Edits to a minibinder against Rpo5

The target is DNA-directed RNA polymerase subunit Rpo5.

Target sequence: MKVIASIDILRHELVPRFRILTEEEKKQVLERFNTTEKKLPRILADDPAVKVLKAKHGDLLEINRNSRIAGESVYYRIVV

Starting binder sequence: GIKELVKQLIKEMLEELKKAKSEEEFNKRYYVISAFAMGALGEEIEKELRRKGIKASELEIQKMVSKQMDELKKAAKKLQKKLFGQ

Folding the sequences together gives this model.
């Protein structure tokens, strides 16, 4: 079964959301995980998704799969 | 398993990325695809860890997903260079 091809990628209402966290939100994430930026999963500044968001080095991204039916997956990546 | 899922995701991703008429459209397609791929990989990794009785923190699982996503990114960047140069 195809995983991606059954989705109208550009028009799909359930498109997972990337957003750039504020500095306050970033602090809260680091506290929740009891960790530092260096230990977070990384994403390179040249990544096509980073380019779409226009994110900068040092930004913390939240990736949220917001589904009406399925549960939530929230991922964090630091731009380096 | 995880390796089979990665291979399937790469195949399907490349099929969709080839449809891009510009580098901007390519990047937008990748943006959407990568988000779905991360979700699918996360679910498969959690399933495998549960089946094996292995406990892992949320952050550890995210790092495992990120590592698998490197393979998709590598394939996408190669195609991007082929289609648009540089």
């Amino acid at each position: 079964m195809k995983v991606i091809a059954s989705i109208d990628i550009l028009r799909h209402e359930l498109v997972p959301r990337f957003r750039i966290l504020t500095e306050e939100e970033k602090k809260q994430v680091l506290e929740r995980f009891n960790t530092t930026e260096k230990k977070l999963p990384r994403i390179l500044a040249d990544d096509p998704a980073v380019k779409v968001l226009k994110a900068k080095h040092g930004d913390l991204l939240e990736i949220n799969r917001n589904s009406r039916i399925a549960g939530e997956s929230v991922y964090y990546r630091i731009v380096v | 398993g995880i390796k089979e899922l990665v291979k399937q995701l790469i195949k399907e991703m490349l099929e969709e990325l080839k449809k891009a008429k510009s580098e901007e459209e390519f990047n937008k397609r990748y943006y959407v695809i990568s988000a779905f791929a991360m979700g699918a990989l996360g679910e498969e990794i959690e399933k495998e860890l549960r089946r094996k009785g292995i406990k892992a923190s949320e952050l550890e699982i995210q790092k495992m997903v990120s590592k698998q996503m490197d393979e998709l990114k590598k394939a996408a960047k190669k195609l991007q260079k082929k289609l648009f140069g540089q």

All structures and outcomes here are computed predictions, untested by experiment.

1. E15D with A40V is predicted to be neutral, so the starting binder remains the best design so far. Position 15, in binder helix 1, makes no steady contact with either side chain. In helix 2, the larger V40 reaches target V3 and the G39 backbone gains a hydrogen bond to target R65, while R29 leaves target L10. Added contacts do not necessarily improve a design.

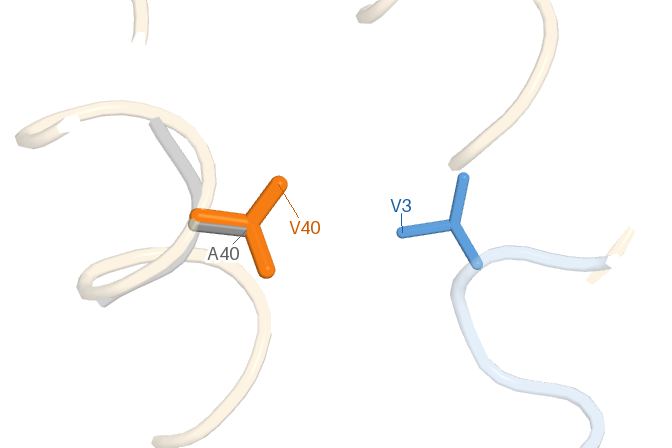
A40V beside target V3, with the old side chain in gray, the new one in orange and the target in blue. These views use one predicted model apiece and draw its polar contacts as dashes; the text goes by what most predictions agree on, which may be fewer bonds.

2. The candidate with Y30K, Y31F, F36L and K77H is expected to be a much weaker binder. Originally, Y30 and K77 lie against target P48, F36 covers target I7 and P16, and Y31 sits among target F18, A49, V52 and L53, hydrogen bonding to the backbone of the first. The edited binder cannot be placed reliably, so its new contacts are unknown and no single edit can be blamed.

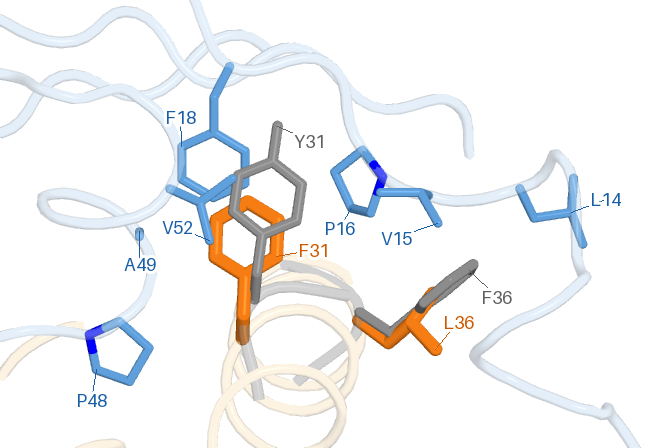
Y31F and F36L with target P16, F18, A49 and V52.

3. E58P and L59Q, in helix 3, are predicted to be strongly deleterious together. They remove the E58 salt bridge to target R32 and put a polar group where L59 rests on target T35 and P41. Proline may also distort the helix, though there is no dependable model of the complex to show it.

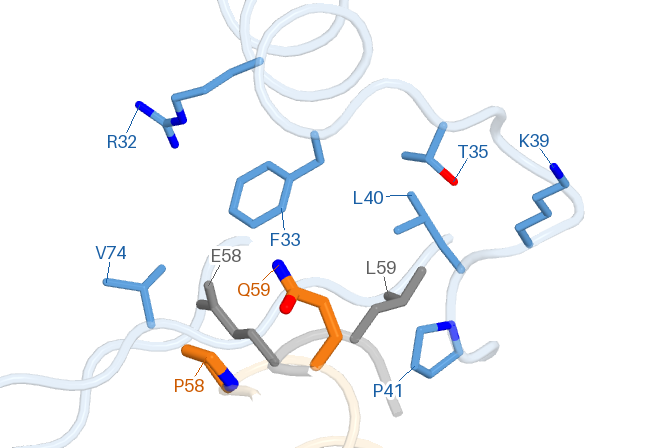
E58P and L59Q near target R32, F33, T35 and P41.

4. Combining L5I, M13I, K28R and R29K is expected to give a weaker binder. I13 gains contact with target I4, but K29 loses target L10, and I5 and R28 make little or no contact. Binder V32 and I33 also separate from target I9 and I4, and K77 loses its hydrogen bond to target D46. These conservative edits may disturb how helices 1 and 2 hold the target's N-terminal segment.

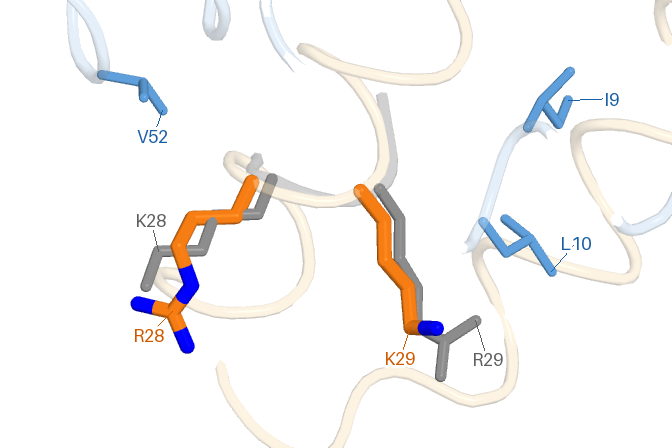
K28R and R29K with target I9, L10 and V52.

5. Y30K with A40V is predicted to be strongly deleterious, leaving the binding mode uncertain. Since A40V is tolerated in candidate 1, Y30K is the likelier cause. The tyrosine lies against target P48, and a flexible, charged lysine is probably a poor substitute on that nonpolar ring.

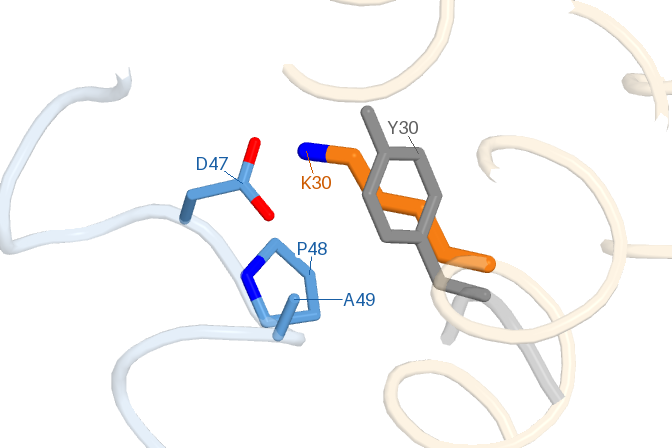
Y30K beside target D47, P48 and A49.

6. With E15K and Y31F, the candidate is expected to be a weaker binder, and its placement is unreliable. Phenylalanine keeps the ring of Y31 but lacks the hydroxyl for bonding to the backbone of target F18. E15 has no steady partner, so the missing hydroxyl is the more plausible reason, although the charge reversal could contribute.

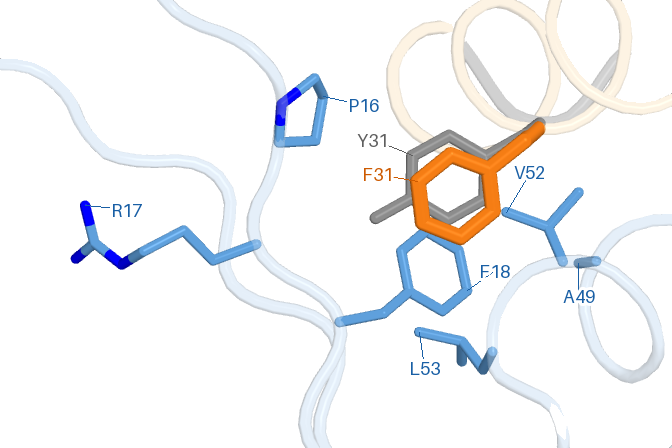
Y31F among target F18, A49, V52 and L53.

7. E12Q, E16M, N27Q and Y30L together are expected to make a much weaker binder. Two patches are affected: E12 hydrogen bonds to the backbone of target V3 and I4, with E16 on target I9, while N27 and Y30 both touch target P48. No trustworthy complex emerges to show which patch matters more.

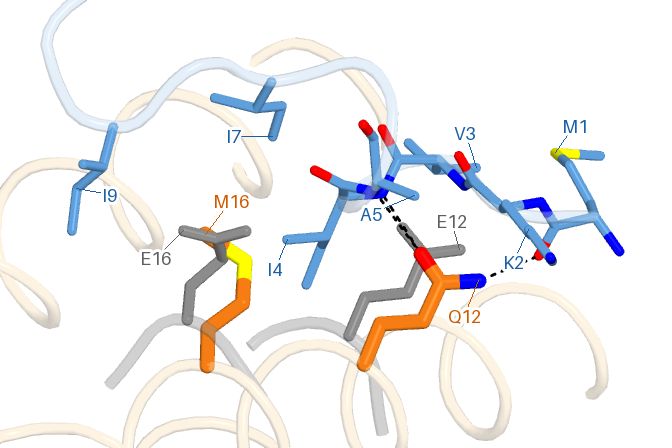
E12Q and E16M along target K2, V3, I4 and I9.

8. The set E15V, Y31I, Q62L and K63Y is predicted to be deleterious. Three of the replaced residues hydrogen bond to the target backbone: Y31 to target F18, Q62 to target V74 and Y76, and K63 to target K39. Isoleucine and leucine side chains cannot make such bonds, a possible explanation, but the new arrangement is unresolved.

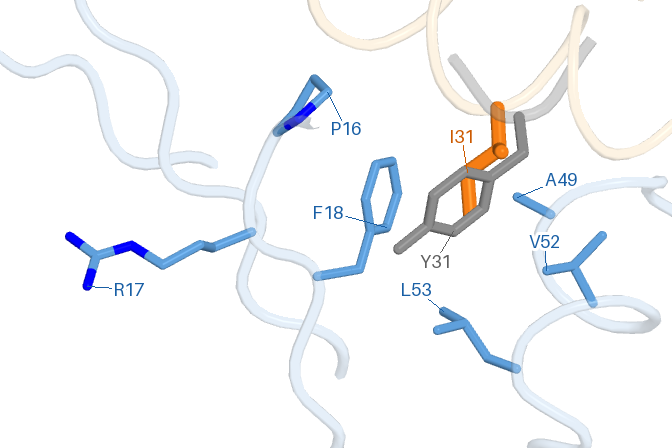
Y31I with target F18, A49, V52 and L53.

9. Q8K with N27H is expected to yield a weaker binder. H27 keeps the contact with target P48, while K8 loses a glancing touch on the target's N-terminus. Elsewhere, R29 leaves target L10 and K77 loses its bond to the backbone of target D46. Contacts at the edited positions do little to explain the result.

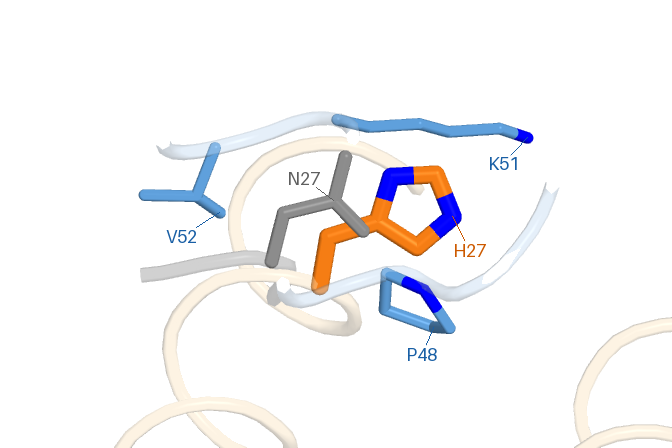
N27H near target P48, K51 and V52.

10. E25M, K28A, Y31D and K63I are predicted to be strongly deleterious as a group, with no reliable placement. E25 and K28 only graze the target, so suspicion falls on the other positions. Y31D would bring a short, charged side chain to the hydrophobic patch around target F18, and K63I removes the amine able to bond to the backbone of target K39.

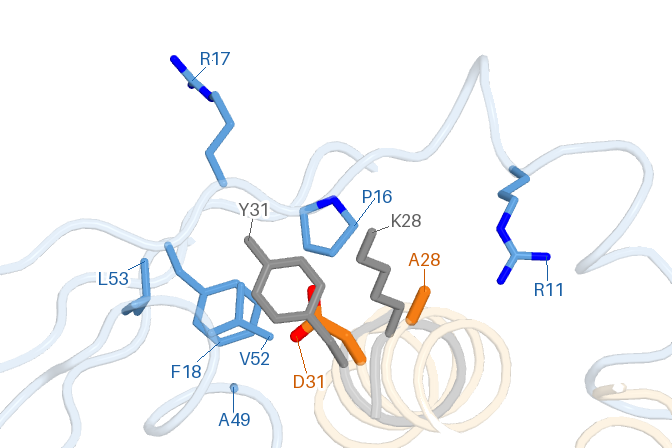
Y31D and K28A with target F18, A49, V52 and L53.

11. The candidate carrying M38L, E43D, E58D and Q62I is expected to be a weaker binder. The shorter aspartates lose the salt bridges to target R65 and R32, though D43 bonds to target S67. L38 trades target F18 for target I63. I62 adds nonpolar contacts but drops the bonds to target V74 and Y76, and Y31 and K77 lose their bonds to the target backbone too. The new packing apparently fails to repay these polar losses.

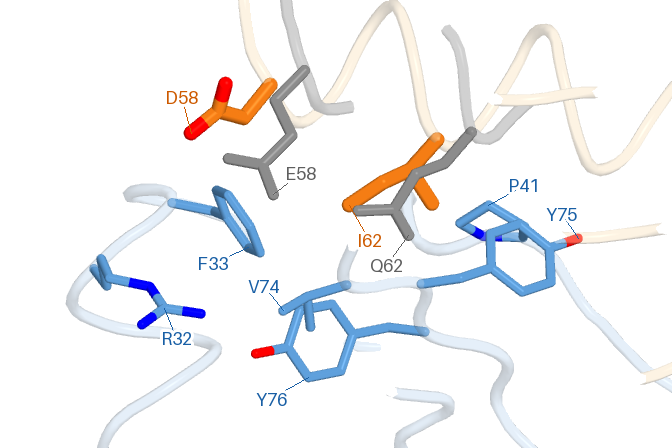
Q62I and E58D near target R32, F33, V74, Y75 and Y76.

12. Applying E12D, R29Q, V32A and E58D is predicted to be strongly deleterious. Every edit shortens a contacting side chain: E12 reaches the backbone of target V3 and I4, R29 and V32 touch target L10 and I9, and E58 pairs with target R32. Keeping the acids' charge without their reach may be insufficient, though the new contacts cannot be read with confidence.

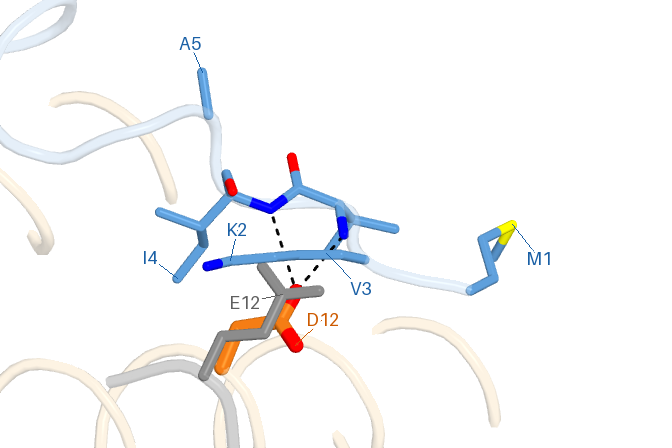
E12D beside target K2, V3 and I4.

13. E15L with Y31F is expected to give a weaker binder, with no well-defined position on the target. This matches candidate 6 despite a different residue at position 15. The agreement supports a role for the bond between Y31 and target F18, although both candidates also lose the charge of E15.

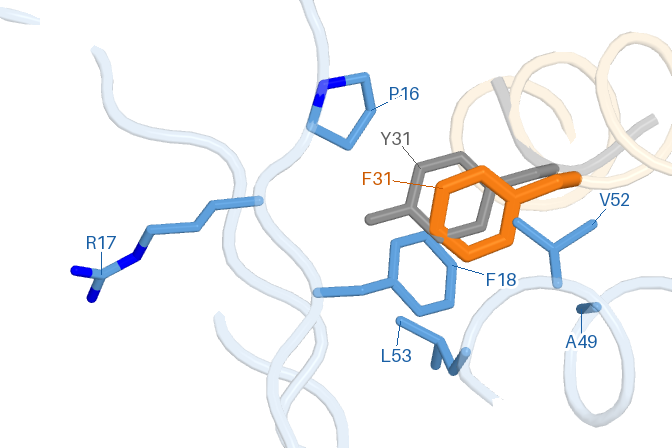
Y31F with target P16, F18, V52 and L53.

14. For E58Q with S66M, the prediction is a much weaker binder. Neutral glutamine cannot keep the salt bridge to target R32. S66 sits just within reach of target P41, R42 and R77, where methionine may be too bulky. Either could be responsible, and the modelled complex is too uncertain to decide.

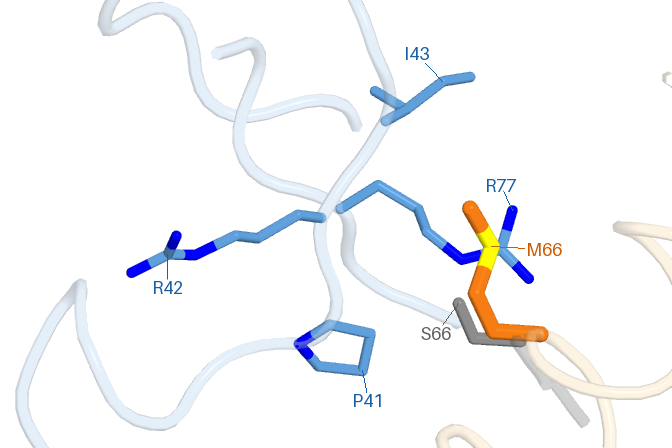
S66M facing target P41, R42 and R77.

15. F36W with K73R is predicted to be strongly beneficial, and both edits carry forward into the best design so far. W36 keeps target I7 and exchanges target P16 for target V3. R73 retains the salt bridge to target D46, loses the one to target D47 and adds packing on target L44. Binder Y30 and S66 gain hydrogen bonds to target D47 and R42, respectively. The larger ring may suit the hydrophobic N-terminal segment, and arginine offers a broad surface as well as charge, but their contributions cannot be separated.

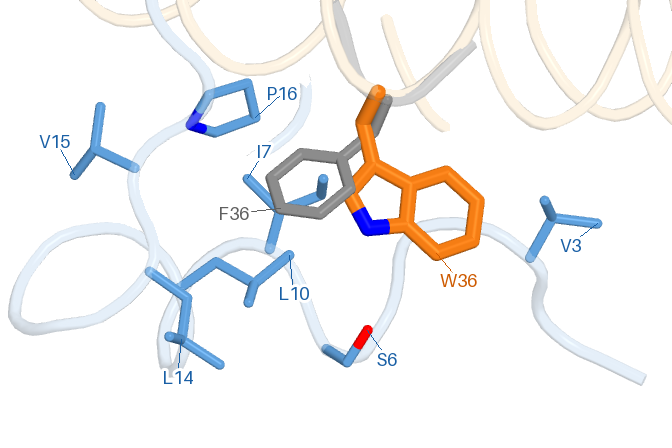
F36W among target V3, I7, L10 and P16.

16. Adding L9F, E12Q, K19D and Q80H is expected to give a weaker binder than candidate 15. F9 still touches target V3 and I4, and positions 19 and 80 have little or no contact before or after. Q12 keeps the bond to target I4 but loses target K2 and V3 altogether, making it the likeliest cause.

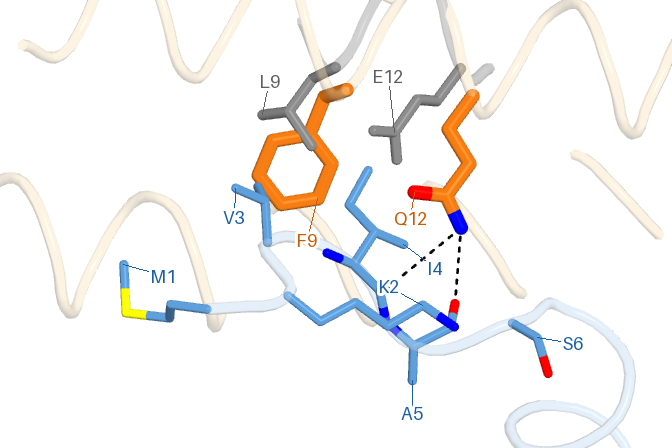
E12Q and L9F along target K2, V3 and I4.

17. R29V, I33Y, L59Y and Q62W are predicted to be strongly deleterious in combination. Contacts at positions 29 and 33 change little. Y59 abandons target F33, T35 and P41 to bond to the backbone of target K39, which binder K63 releases. W62 packs more widely but loses the bond to target Y76. Two large rings may fit poorly on this face of helix 3.

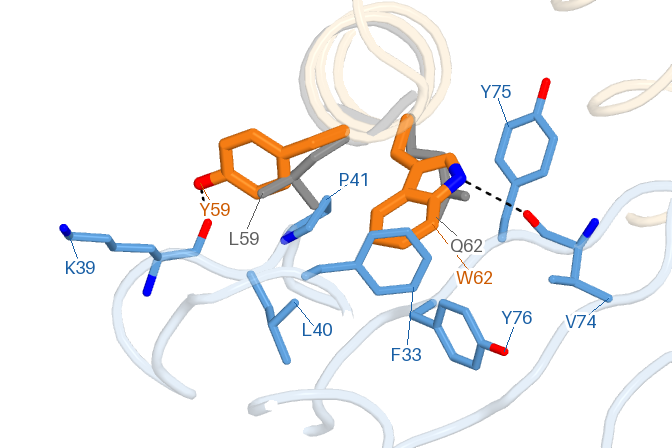
Q62W and L59Y near target F33, K39, P41 and Y76.

18. With G39P, E46I, Q62N and L72I, the candidate is expected to be a stronger binder and becomes the best design so far. P39 rests against target R65 and Y75, which glycine hardly reaches. N62 keeps the bond to target Y76 but not to target V74, while I46 only brushes target Y75 and I72 has no steady contact. Proline's added packing may outweigh the losses, which include the bonds from Y30 to target D47 and from K63 to target K39, but no edit is tested alone.

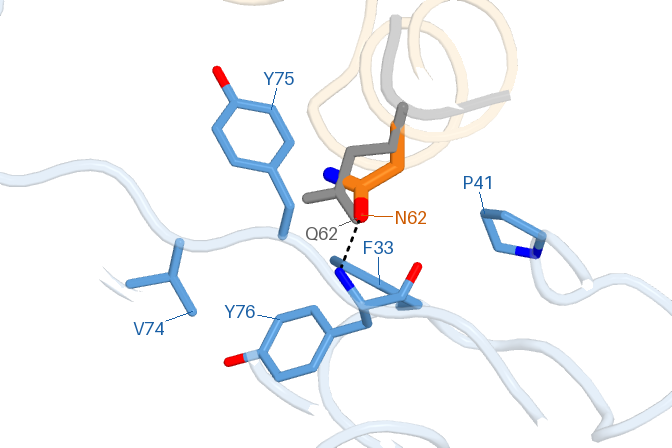
Q62N beside target V74, Y75 and Y76.

19. L9A, E12D, Y30G and S34K are expected to make a much weaker binder than candidate 18, with no credible placement. The first two shorten side chains that hold target I4, and Y30G strips the ring from target P48 and A49. S34K adds bulk and charge near target F18. Any of these could contribute.

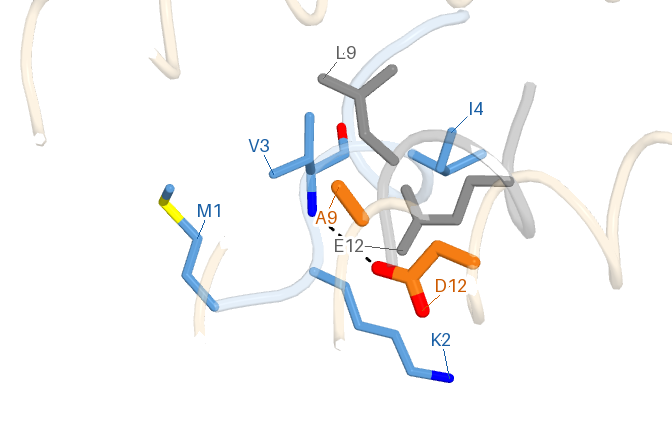
E12D and L9A with target K2, V3 and I4.

The best design overall is candidate 18, which carries F36W, G39P, E46I, Q62N, L72I and K73R. It is expected to be a much stronger binder than the start, and its interface is modelled with confidence.

Final sequence: GIKELVKQLIKEMLEELKKAKSEEEFNKRYYVISAWAMPALGEEIIKELRRKGIKASELEINKMVSKQMDEIRKAAKKLQKKLFGQ

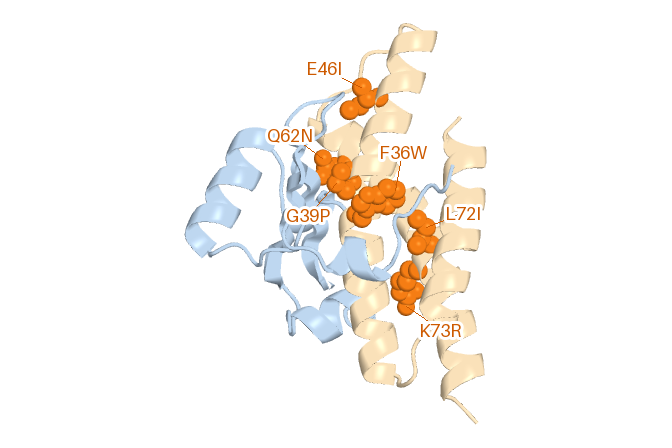
The final complex, with the target in pale blue, the binder in pale orange and side chains that differ from the start as orange spheres.

The predictions favor a binder that covers the target's hydrophobic patches and hydrogen bonds to its exposed backbone, although preferences at single positions are inferred from grouped edits. At the target's N-terminal segment, they favor a hydrophobic residue at binder position 9, glutamate at 12 to bond to target V3 and I4, and a large aromatic such as tryptophan at 36. In helix 2, they favor tyrosine at 30 against target P48, tyrosine at 31 with both ring and hydroxyl at target F18, and proline at 39 against target R65 and Y75.

In helix 3, the favored pattern is glutamate at 58 for target R32, leucine at 59 for target F33 and T35, and an amide at 62 that bonds to the backbone of target Y76. A small polar residue at 66 meets target R42 and R77, while arginine at 73 and lysine at 77 engage target D46. The predictions weigh against shortening or neutralizing binder E12 and E58, replacing Y30 or Y31, and placing bulky or nonpolar side chains at 62 and 66, even where they add packing.